User: The target is an IrrE N-terminal-like domain-containing protein from an unclassified Arthrobacter, possibly just one domain of it: MDSGERLAAELGVRVVATRLPGLLVAATDGRTIYYDERLTLREKRCAITHELVHIEAGHRECQPPAVERKVRVLAAHRLVSWEAVWEHAPWANSIDELAEDVMVTKSVLSDWIASLPAETRMALQRRFECSN

The starting minibinder, 94 residues long, is: MEKLTKEEKFEVRVEYYAEILKEMKKNGFPNIDYIIGDDPGLSPKKKREIINKAYEKVGEKANGKFHVSSREATDEDLKEMEKIMEKIAKKYLK

Predicted complex (target, then binder):
């Protein structure tokens, strides 16, 4: 069971697959998270967690860009473990591949990396480039 | 093709997003706060004008009861958008 789905259940939040039009990935009214049924497992995992962060913050509608950025960072830290990224980085040939290896979208991994302290980010970059 | 005037291109986009809002309403989300994501060549101001007119066209208002998330458009998404917009644009071609 996905950790986001476990947390949703603990909060009394329903998670429902449905068809969402256009580029919509997910929607929530605070009691139900609807996600697009066509999402991959990685996309679903990221989408549910993202909406849960909004729900926990009491957000019932779309937020200003600065608030959305904070939510993205919080969600990324729930989804991405340093240990998993460190383990997989030497074997990944691209940021896309690394994101797949740690079961998140490229966007989430990018948000996570951008949120790291500069020295930590540089250490990760060196490890990523340490291929054989 | 880009044979359309700027005003006609604007109206094509209004109709495109109006159809999205109609589909959302059909699926139980009639008043979602839709935010236009990737649409090449649109400023934030133009996006707001388009979505406001799309809501007017379908007879709805965003009611602020939903948070929504969108993905970044893939090349395939952009191709599909173009196909739909070209179908809409046919009423303006001579």
């Amino acid at each position: 069971m996905d950790s986001g789905e476990r947390l949703a259940a603990e909060l009394g939040v329903r998670v429902v697959a449905t068809r969402l039009p256009g580029l919509l990935v997910a929607a929530t009214d605070g009691r139900t998270i609807y996600y697009d049924e066509r999402l991959t497992l990685r996309e679903k995992r990221c989408a549910i967690t993202h909406e849960l962060v909004h729900i926990e913050a009491g957000h019932r509608e779309c937020q200003p860009p600065a608030v959305e950025r904070k939510v993205r960072v919080l969600a990324a830290h729930r989804l991405v473990s340093w240990e998993a990224v460190w383990e997989h980085a030497p074997w990944a040939n691209s940021i896309d591949e690394l994101a797949e290896d740690v079961m998140v979208t490229k966007s989430v991994l990018s948000d996570w990396i951008a949120s790291l302290p500069a020295e930590t980010r540089m250490a990760l970059q060196r490890r990523f480039e340490c291929s054989n | 093709m880009e044979k359309l005037t700027k005003e006609e291109k604007f109206e094509v986009r209004v109709e495109y997003y109006a159809e999205i809002l109609k589909e959302m309403k059909k699926n139980g989300f009639p008043n979602i706060d839709y935010i236009i994501g990737d649409d090449p060549g649109l400023s934030p101001k133009k996006k707001r004008e388009i979505i406001n007119k799309a809501y007017e066209k379908v007879g709805e208002k965003a009611n602020g009861k939903f948070h929504v998330s969108s993905r970044e458009a893939t090349d395939e998404d952009l191709k599909e958008m173009e196909k739909i917009m070209e179908k809409i644009a046919k009423k303006y071609l001579k």

Where do they meet?

Expert: A binder strand, His67 to Ser70, pairs with the target's Val25 to Thr28 and points side chains toward target Glu51 and His54. The binder's first helix and nearby loops cover the target loop from Arg19 to Leu24. All structures and binding outcomes here are predictions, with no measurements behind them. Each mutant is compared with the template, the best design so far.

User: Binder Ile20, in the first helix, rests on target Pro21, while loop residue Asn31 has no steady contact. Does I20K/N31Y weaken binding?

Expert: No, predicted binding looks unaffected, so the template stays. Neither new residue holds a contact, though binder Asp38 now meets target Leu23. The isoleucine's packing seems dispensable.

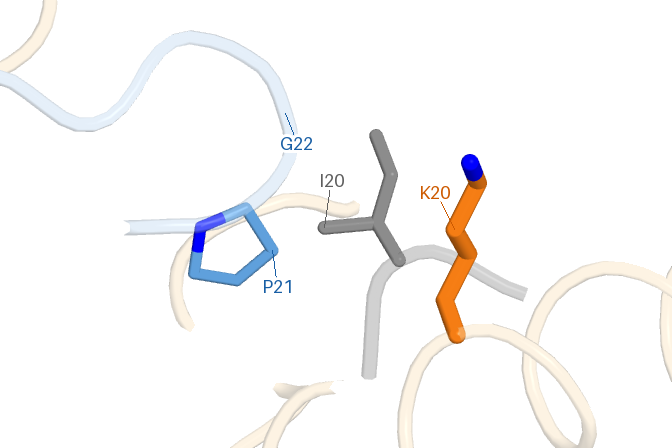
I20K beside target Pro21 and Gly22, with the old side chain gray, the new one orange and target residues blue. Throughout, dashed lines are the polar contacts of just the one model drawn; a bond that most other predictions lack is treated as absent in the text.

User: Binder Asp33, in a loop, also lacks a steady contact. Is binding impaired by I20K/D33S?

Expert: No, it's predicted to be preserved, and the template stands. Lys20 again lets go of target Pro21, and Ser33 finds no partner.

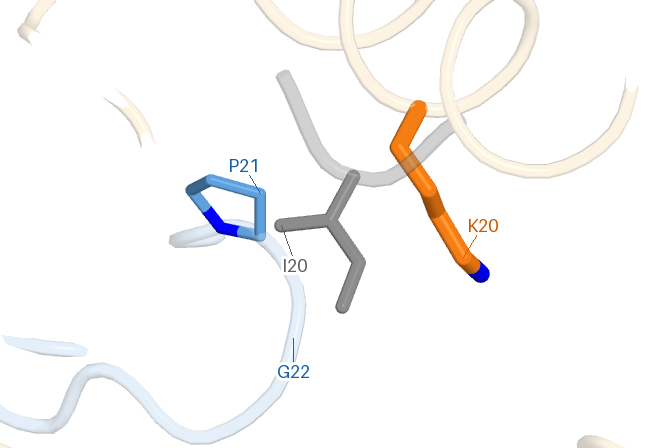
I20K with target Pro21 and Gly22.

User: Binder loop residue Phe29 touches target Thr18, Leu20 and Tyr34. Arg71, just past the strand, makes a backbone hydrogen bond with target Leu23 and lies against Leu23 and Val25. Does F29Y/R71M favour binding or disfavour it?

Expert: The prediction strongly disfavours it. No reliable complex emerges, so contacts cannot tell us which change is responsible.

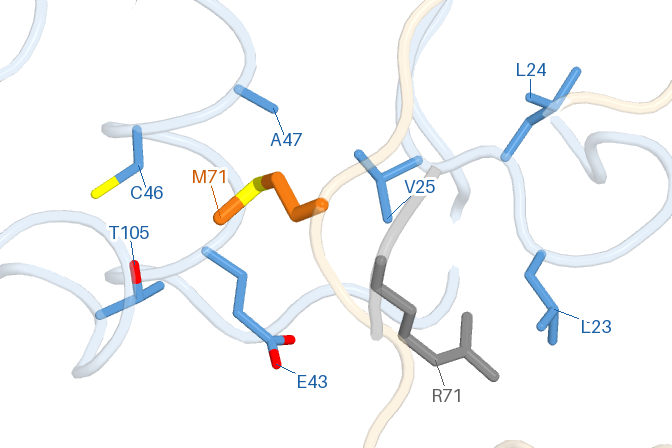
R71M among target residues including Leu23, Leu24 and Val25.

User: Binder Phe66, just before the strand, covers target Thr28 and Asp29 and bonds to Arg60 backbone to backbone. Label F29Y/F66S as gain, loss or neutral.

Expert: A predicted gain, and the new template. Tyr29 lies along target Arg19, Leu20 and Pro21, while Ser66 only grazes the surface. Binder Ile32 reaches target Ala27, and binder Asn27 loses its hydrogen bond to target Arg19. A small polar residue may suit position 66's polar surroundings, though neither change is isolated. Since Tyr29 is tolerated here, R71M becomes the suspect in the previous mutant.

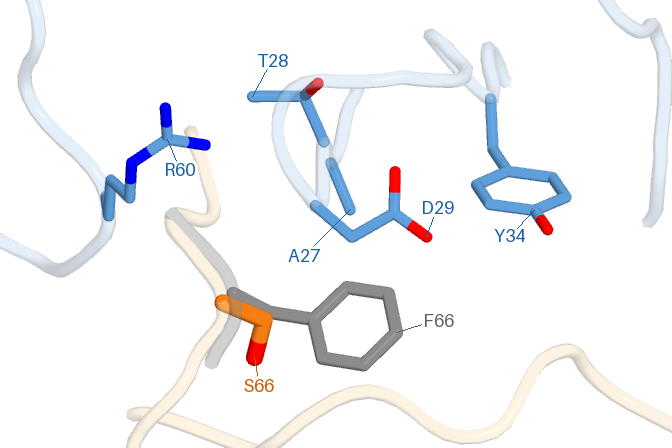
F66S near target Thr28, Asp29 and Arg60.

User: Binder Arg71 and its loop neighbour Ala73 both contact target Leu23. Is R71I/A73R an upgrade?

Expert: No, a large predicted downgrade, with no dependable binding arrangement. Losing Arg71 may be the cause, but a bulky charge at 73 could also disturb the packing.

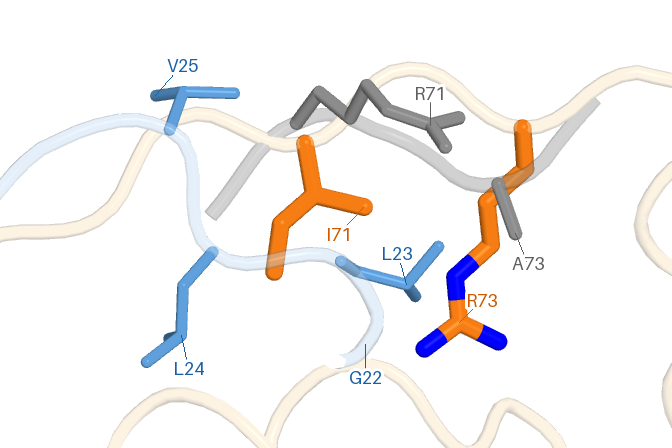
R71I/A73R laid onto the template's pose, with target Gly22 to Val25.

User: Binder Tyr29 lines target Arg19 to Pro21, and Arg71 holds Leu23 and Val25. How would Y29R/R71M change the interaction?

Expert: It would weaken it greatly, by prediction. Arg29 has no stable partner. Met71 keeps the backbone bond and the Val25 contact but stops packing against Leu23, and binder Val68 leaves target Ala27. Every replacement of Arg71 so far accompanies a large loss, suggesting that a greasy substitute is not enough.

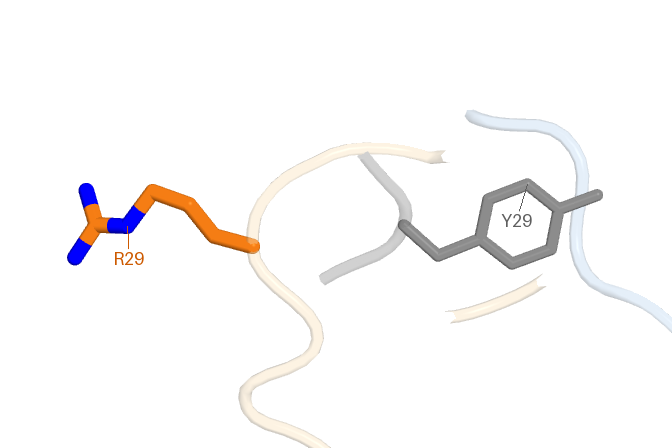
Y29R with the old binder laid onto the new pose, and no target residue near enough to draw.

User: In the binder, loop residue Pro30 touches target Leu20 and Tyr34, Lys65 brushes Thr28, Asp29 and Arg60, and Asp77, in the third helix, meets Leu23. Does P30V/K65F/D77Y weaken binding?

Expert: Yes, severely in the prediction, which finds no convincing complex. Proline may brace its loop, or the new rings may not fit, but these causes cannot be separated.

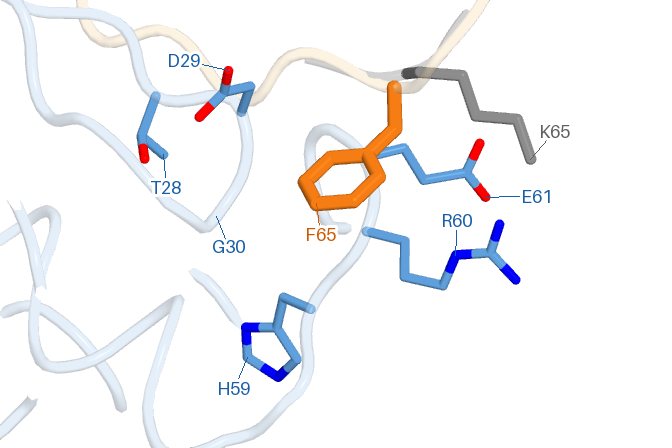
K65F near target Thr28, Asp29, Arg60 and Glu61.

User: On the binder strand, His67 hydrogen-bonds to target Glu51, His54 and Glu68, and Ser69 to Glu51. Tyr29 still lies by target Pro21. Is binding impaired by Y29R/H67I/S69T?

Expert: Not at all; predicted binding is enhanced, and this becomes the template. Ile67 keeps the backbone bond to target Thr28 and trades side-chain hydrogen bonds for packing against Thr28, His54, His59, Arg60 and Glu61. Thr69 keeps serine's bonds and adds target His50, while Arg29 bonds to target Thr18. Isoleucine and threonine branch near the backbone, which suits strands and may help, although the credit cannot be divided.

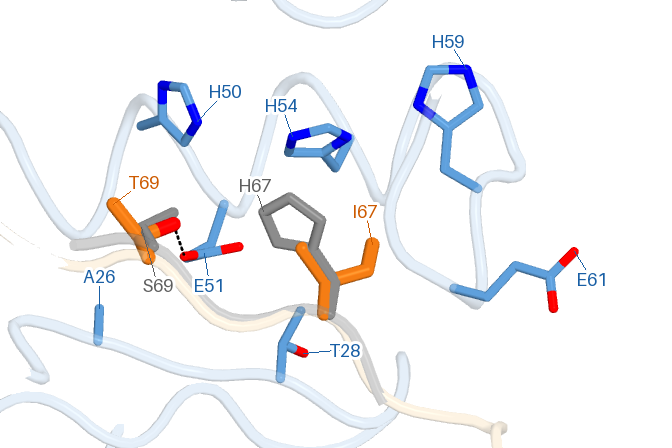
H67I/S69T with target Thr28, His50, Glu51 and His54.

User: Binder Ile67 now sits between target Thr28, His54 and the His59 loop, and Asp77 is against Leu23. Does I67T/D77F favour binding or disfavour it?

Expert: It's predicted to disfavour it heavily, leaving no trustworthy pose. Threonine may fill the site too poorly, but this is also another loss with an aromatic at 77.

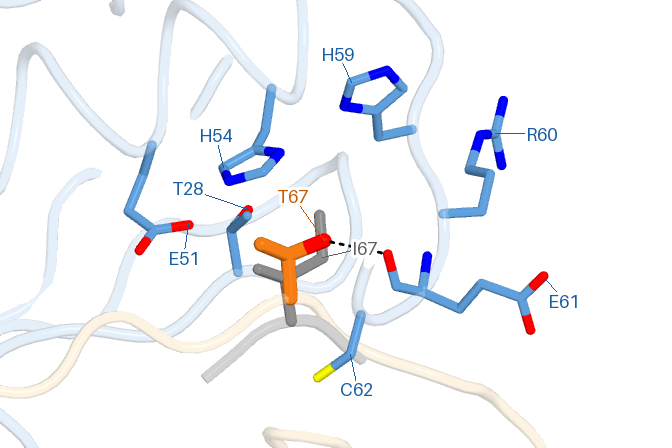
I67T with target Thr28, His54 and His59 to Cys62.

User: Binder loop residue Gly64 skims target Glu61, Ile67 packs by His54, and Thr69 contacts His50 and Glu51. Label G64Y/I67L/T69M as gain, loss or neutral.

Expert: A large predicted loss, without a credible complex. Removing glycine's flexibility or the strand's branched residues could each matter.

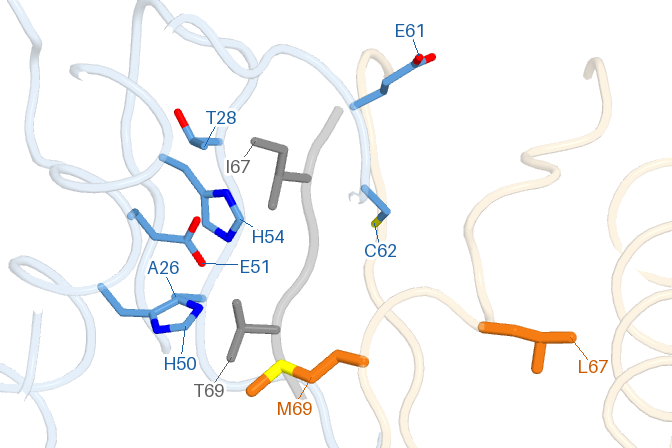
I67L/T69M laid onto the template's pose, with target Thr28, His50, Glu51 and His54.

User: Binder Ser66 has a backbone bond with target Arg60, and Thr69 bonds to Glu51 while pairing with Val25 and Ala26. Is S66P/T69Y an upgrade?

Expert: No, a steep downgrade in the model. Pro66 loses its bond, and binder Val68 and Ser70 lose their packing on target Ala27 and Leu23. Tyr69 gives up Glu51 but keeps the pairing and packs against target Val25, Ala26, Ala47 and His50. Proline, rigid and lacking a backbone NH, may distort the entry to the strand.

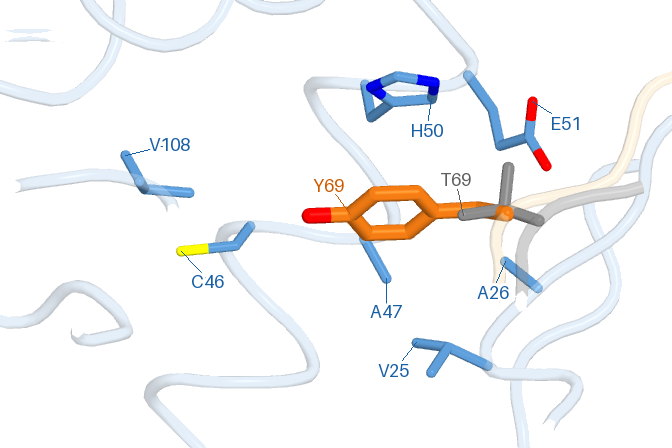
T69Y among target Val25, Ala26, Ala47 and His50.

User: Binder Ile20 still touches target Pro21, and Thr69 touches His50 and Glu51. How would I20Q/T69Y change the interaction?

Expert: It's expected to strengthen it, giving a new template. Gln20 stays on Pro21, and its amide bonds to the backbone of target Gly22. Tyr69 fills the same pocket as before, its ring plausibly suiting the small nonpolar residues and histidine there. Binder Ile32 gains target Thr28 and Ser66 gains a backbone bond with target Cys62, while Val68 leaves target Ala27. This points to Pro66 as the previous problem.

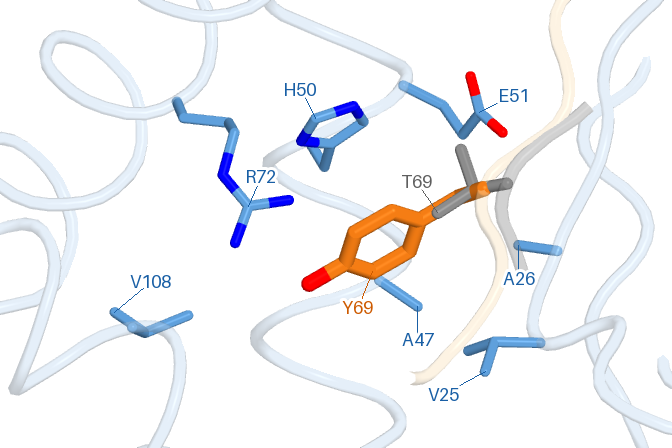
T69Y with target Val25, Ala26, Ala47, His50 and Glu51.

User: Binder Tyr69 occupies that pocket, Ser70 hardly reaches target Leu23 to Val25, and Ala73 rests on Leu23. Does Y69F/S70R/A73L weaken binding?

Expert: Yes, predicted binding falls sharply. Phe69 keeps tyrosine's contacts, Arg70 packs against target Leu23 and Leu24, and Leu73 stays on Leu23. However, binder Arg71 loses its Leu23 packing and Ile32 loses target Thr28. The larger neighbours may displace Arg71, though the missing hydroxyl could also matter.

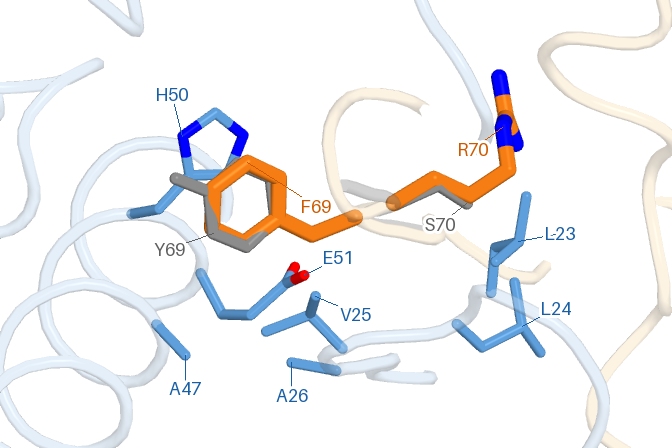
Y69F/S70R with target Leu23 to Ala26, Ala47 and His50.

User: Binder Pro30 touches target Tyr34, and Ile67 lies between Thr28, His54 and the His59 loop. Is binding impaired by P30L/I67L?

Expert: Yes, badly impaired in the prediction. The binder docks differently, with Leu30 out of steady contact and Leu67 just grazing target Arg72. Leucine may be the wrong shape at 67, or the loop may need its proline.

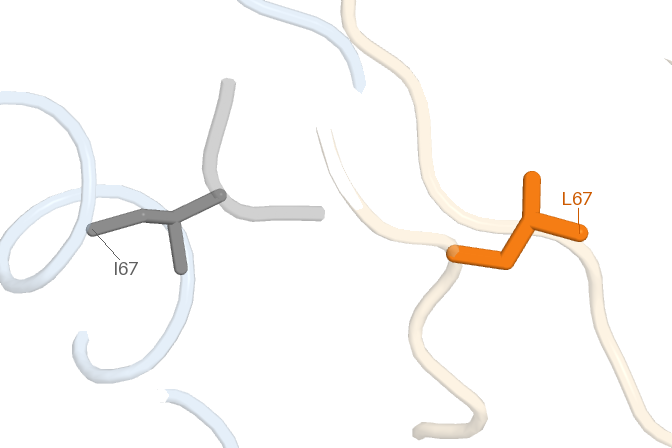
I67L with the old binder laid onto the new pose, and no target residue near enough to draw.

User: Binder loop residue Asp38 brushes target Leu23, and Tyr69 packs on Val25, Ala26, Ala47 and His50. Does D38Y/Y69W favour binding or disfavour it?

Expert: The model strongly disfavours it. Tyr38 makes only glancing contact. Trp69 keeps the strand pairing but swaps packing on target Ala26 for Cys46. Binder Ser70 gains target Leu24, while Ile32 loses target Thr28. Tryptophan may be too large, but these modest shifts don't explain so big a drop.

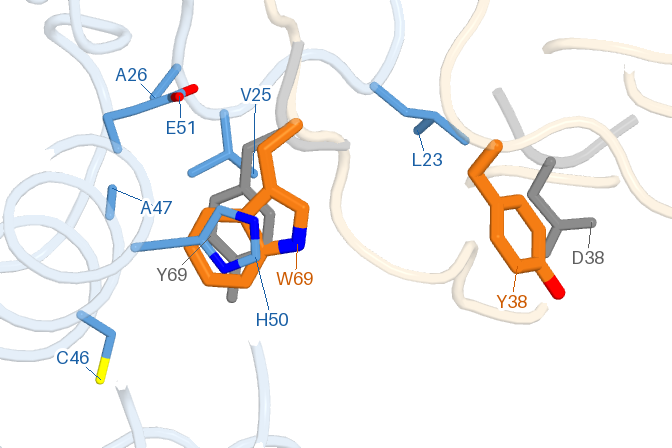
Y69W/D38Y with target Leu23, Val25, Cys46, Ala47 and His50.

User: The binder's own Tyr34, in a loop, covers target Pro21 and Leu24, and Tyr69 fills the His50 pocket. Label Y34M/Y69I as gain, loss or neutral.

Expert: A major predicted loss, with no well-defined complex. Both changes remove a broad packing ring, so either could be responsible.

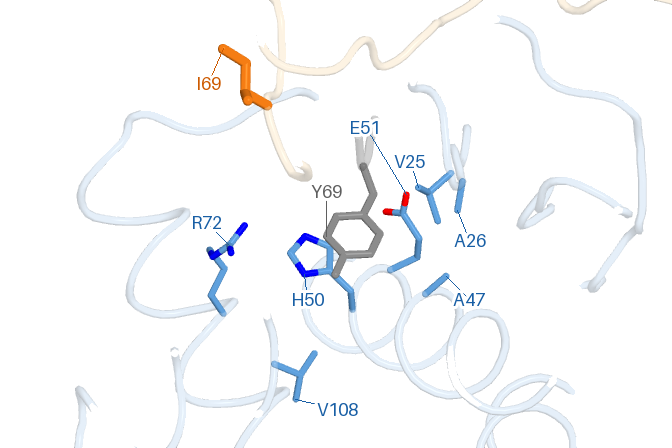
Y69I laid onto the template's pose, with target Val25, Ala26, Ala47 and His50.

User: Binder Lys65 lightly touches target Thr28, Asp29, Arg60 and Glu61, and Ile67 packs beside His54. Is K65N/I67H an upgrade?

Expert: No, more of a predicted sidegrade, so the template stays. Asn65 remains peripheral, and His67 restores hydrogen bonds to target Glu51, His54 and Glu68. Binder Asn31 bonds to target Tyr34 and Val68 regains target Ala27, but Ser66 loses its bond with target Cys62. Histidine's polar bonds seem about as useful as isoleucine's packing.

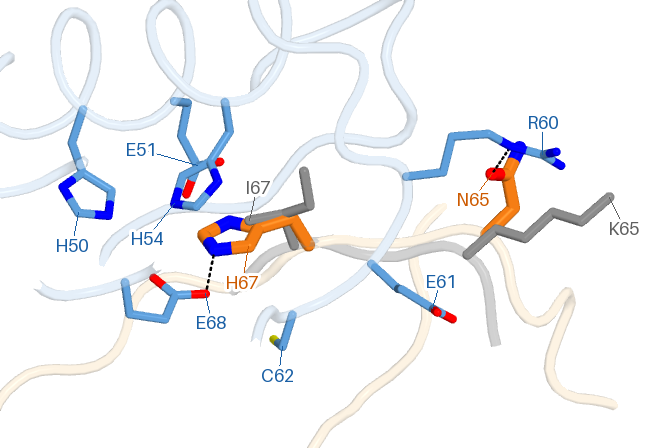
I67H/K65N with target Glu51, His54, Arg60, Glu61 and Glu68.

User: Which design comes out best, and what does this target want?

Expert: The best carries I20Q/F29R/F66S/H67I/S69Y and is predicted to bind far better than the start, with a confidently modelled interface: MEKLTKEEKFEVRVEYYAEQLKEMKKNGRPNIDYIIGDDPGLSPKKKREIINKAYEKVGEKANGKSIVYSREATDEDLKEMEKIMEKIAKKYLK

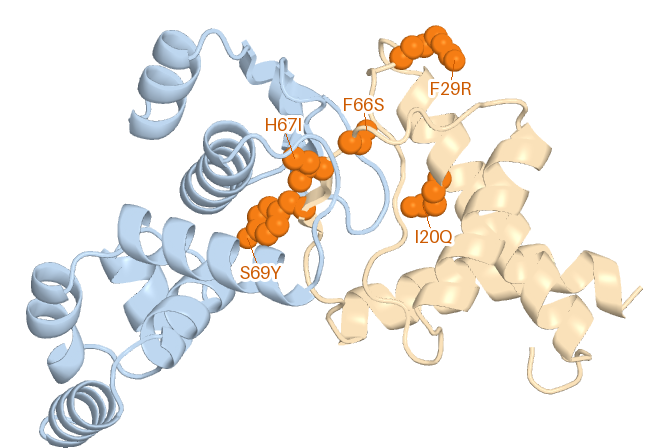
The final complex, target pale blue and binder pale orange, with side chains that differ from the start as orange spheres.

The predictions favour a binder strand paired with target Val25 to Thr28, carrying isoleucine or histidine at 67 and tyrosine at 69, against target Ala47 and His50. They favour small, flexible serine at 66, and Arg71, Ala73 and Asp77 around target Leu23. Binder Pro30 and Ile32 cover target Tyr34, and the binder's Tyr34 covers target Pro21 and Leu24. Position 20 is forgiving, with glutamine offering a hydrogen bond, and position 29 accepts aromatics or arginine.

Most changes come in groups, so the warnings are inferences. The predictions argue against replacing Arg71 or Pro30, against proline at 66 and leucine or threonine at 67, against swapping Tyr69 for another large hydrophobic residue, and against bulkier side chains at 70, 73 and 77.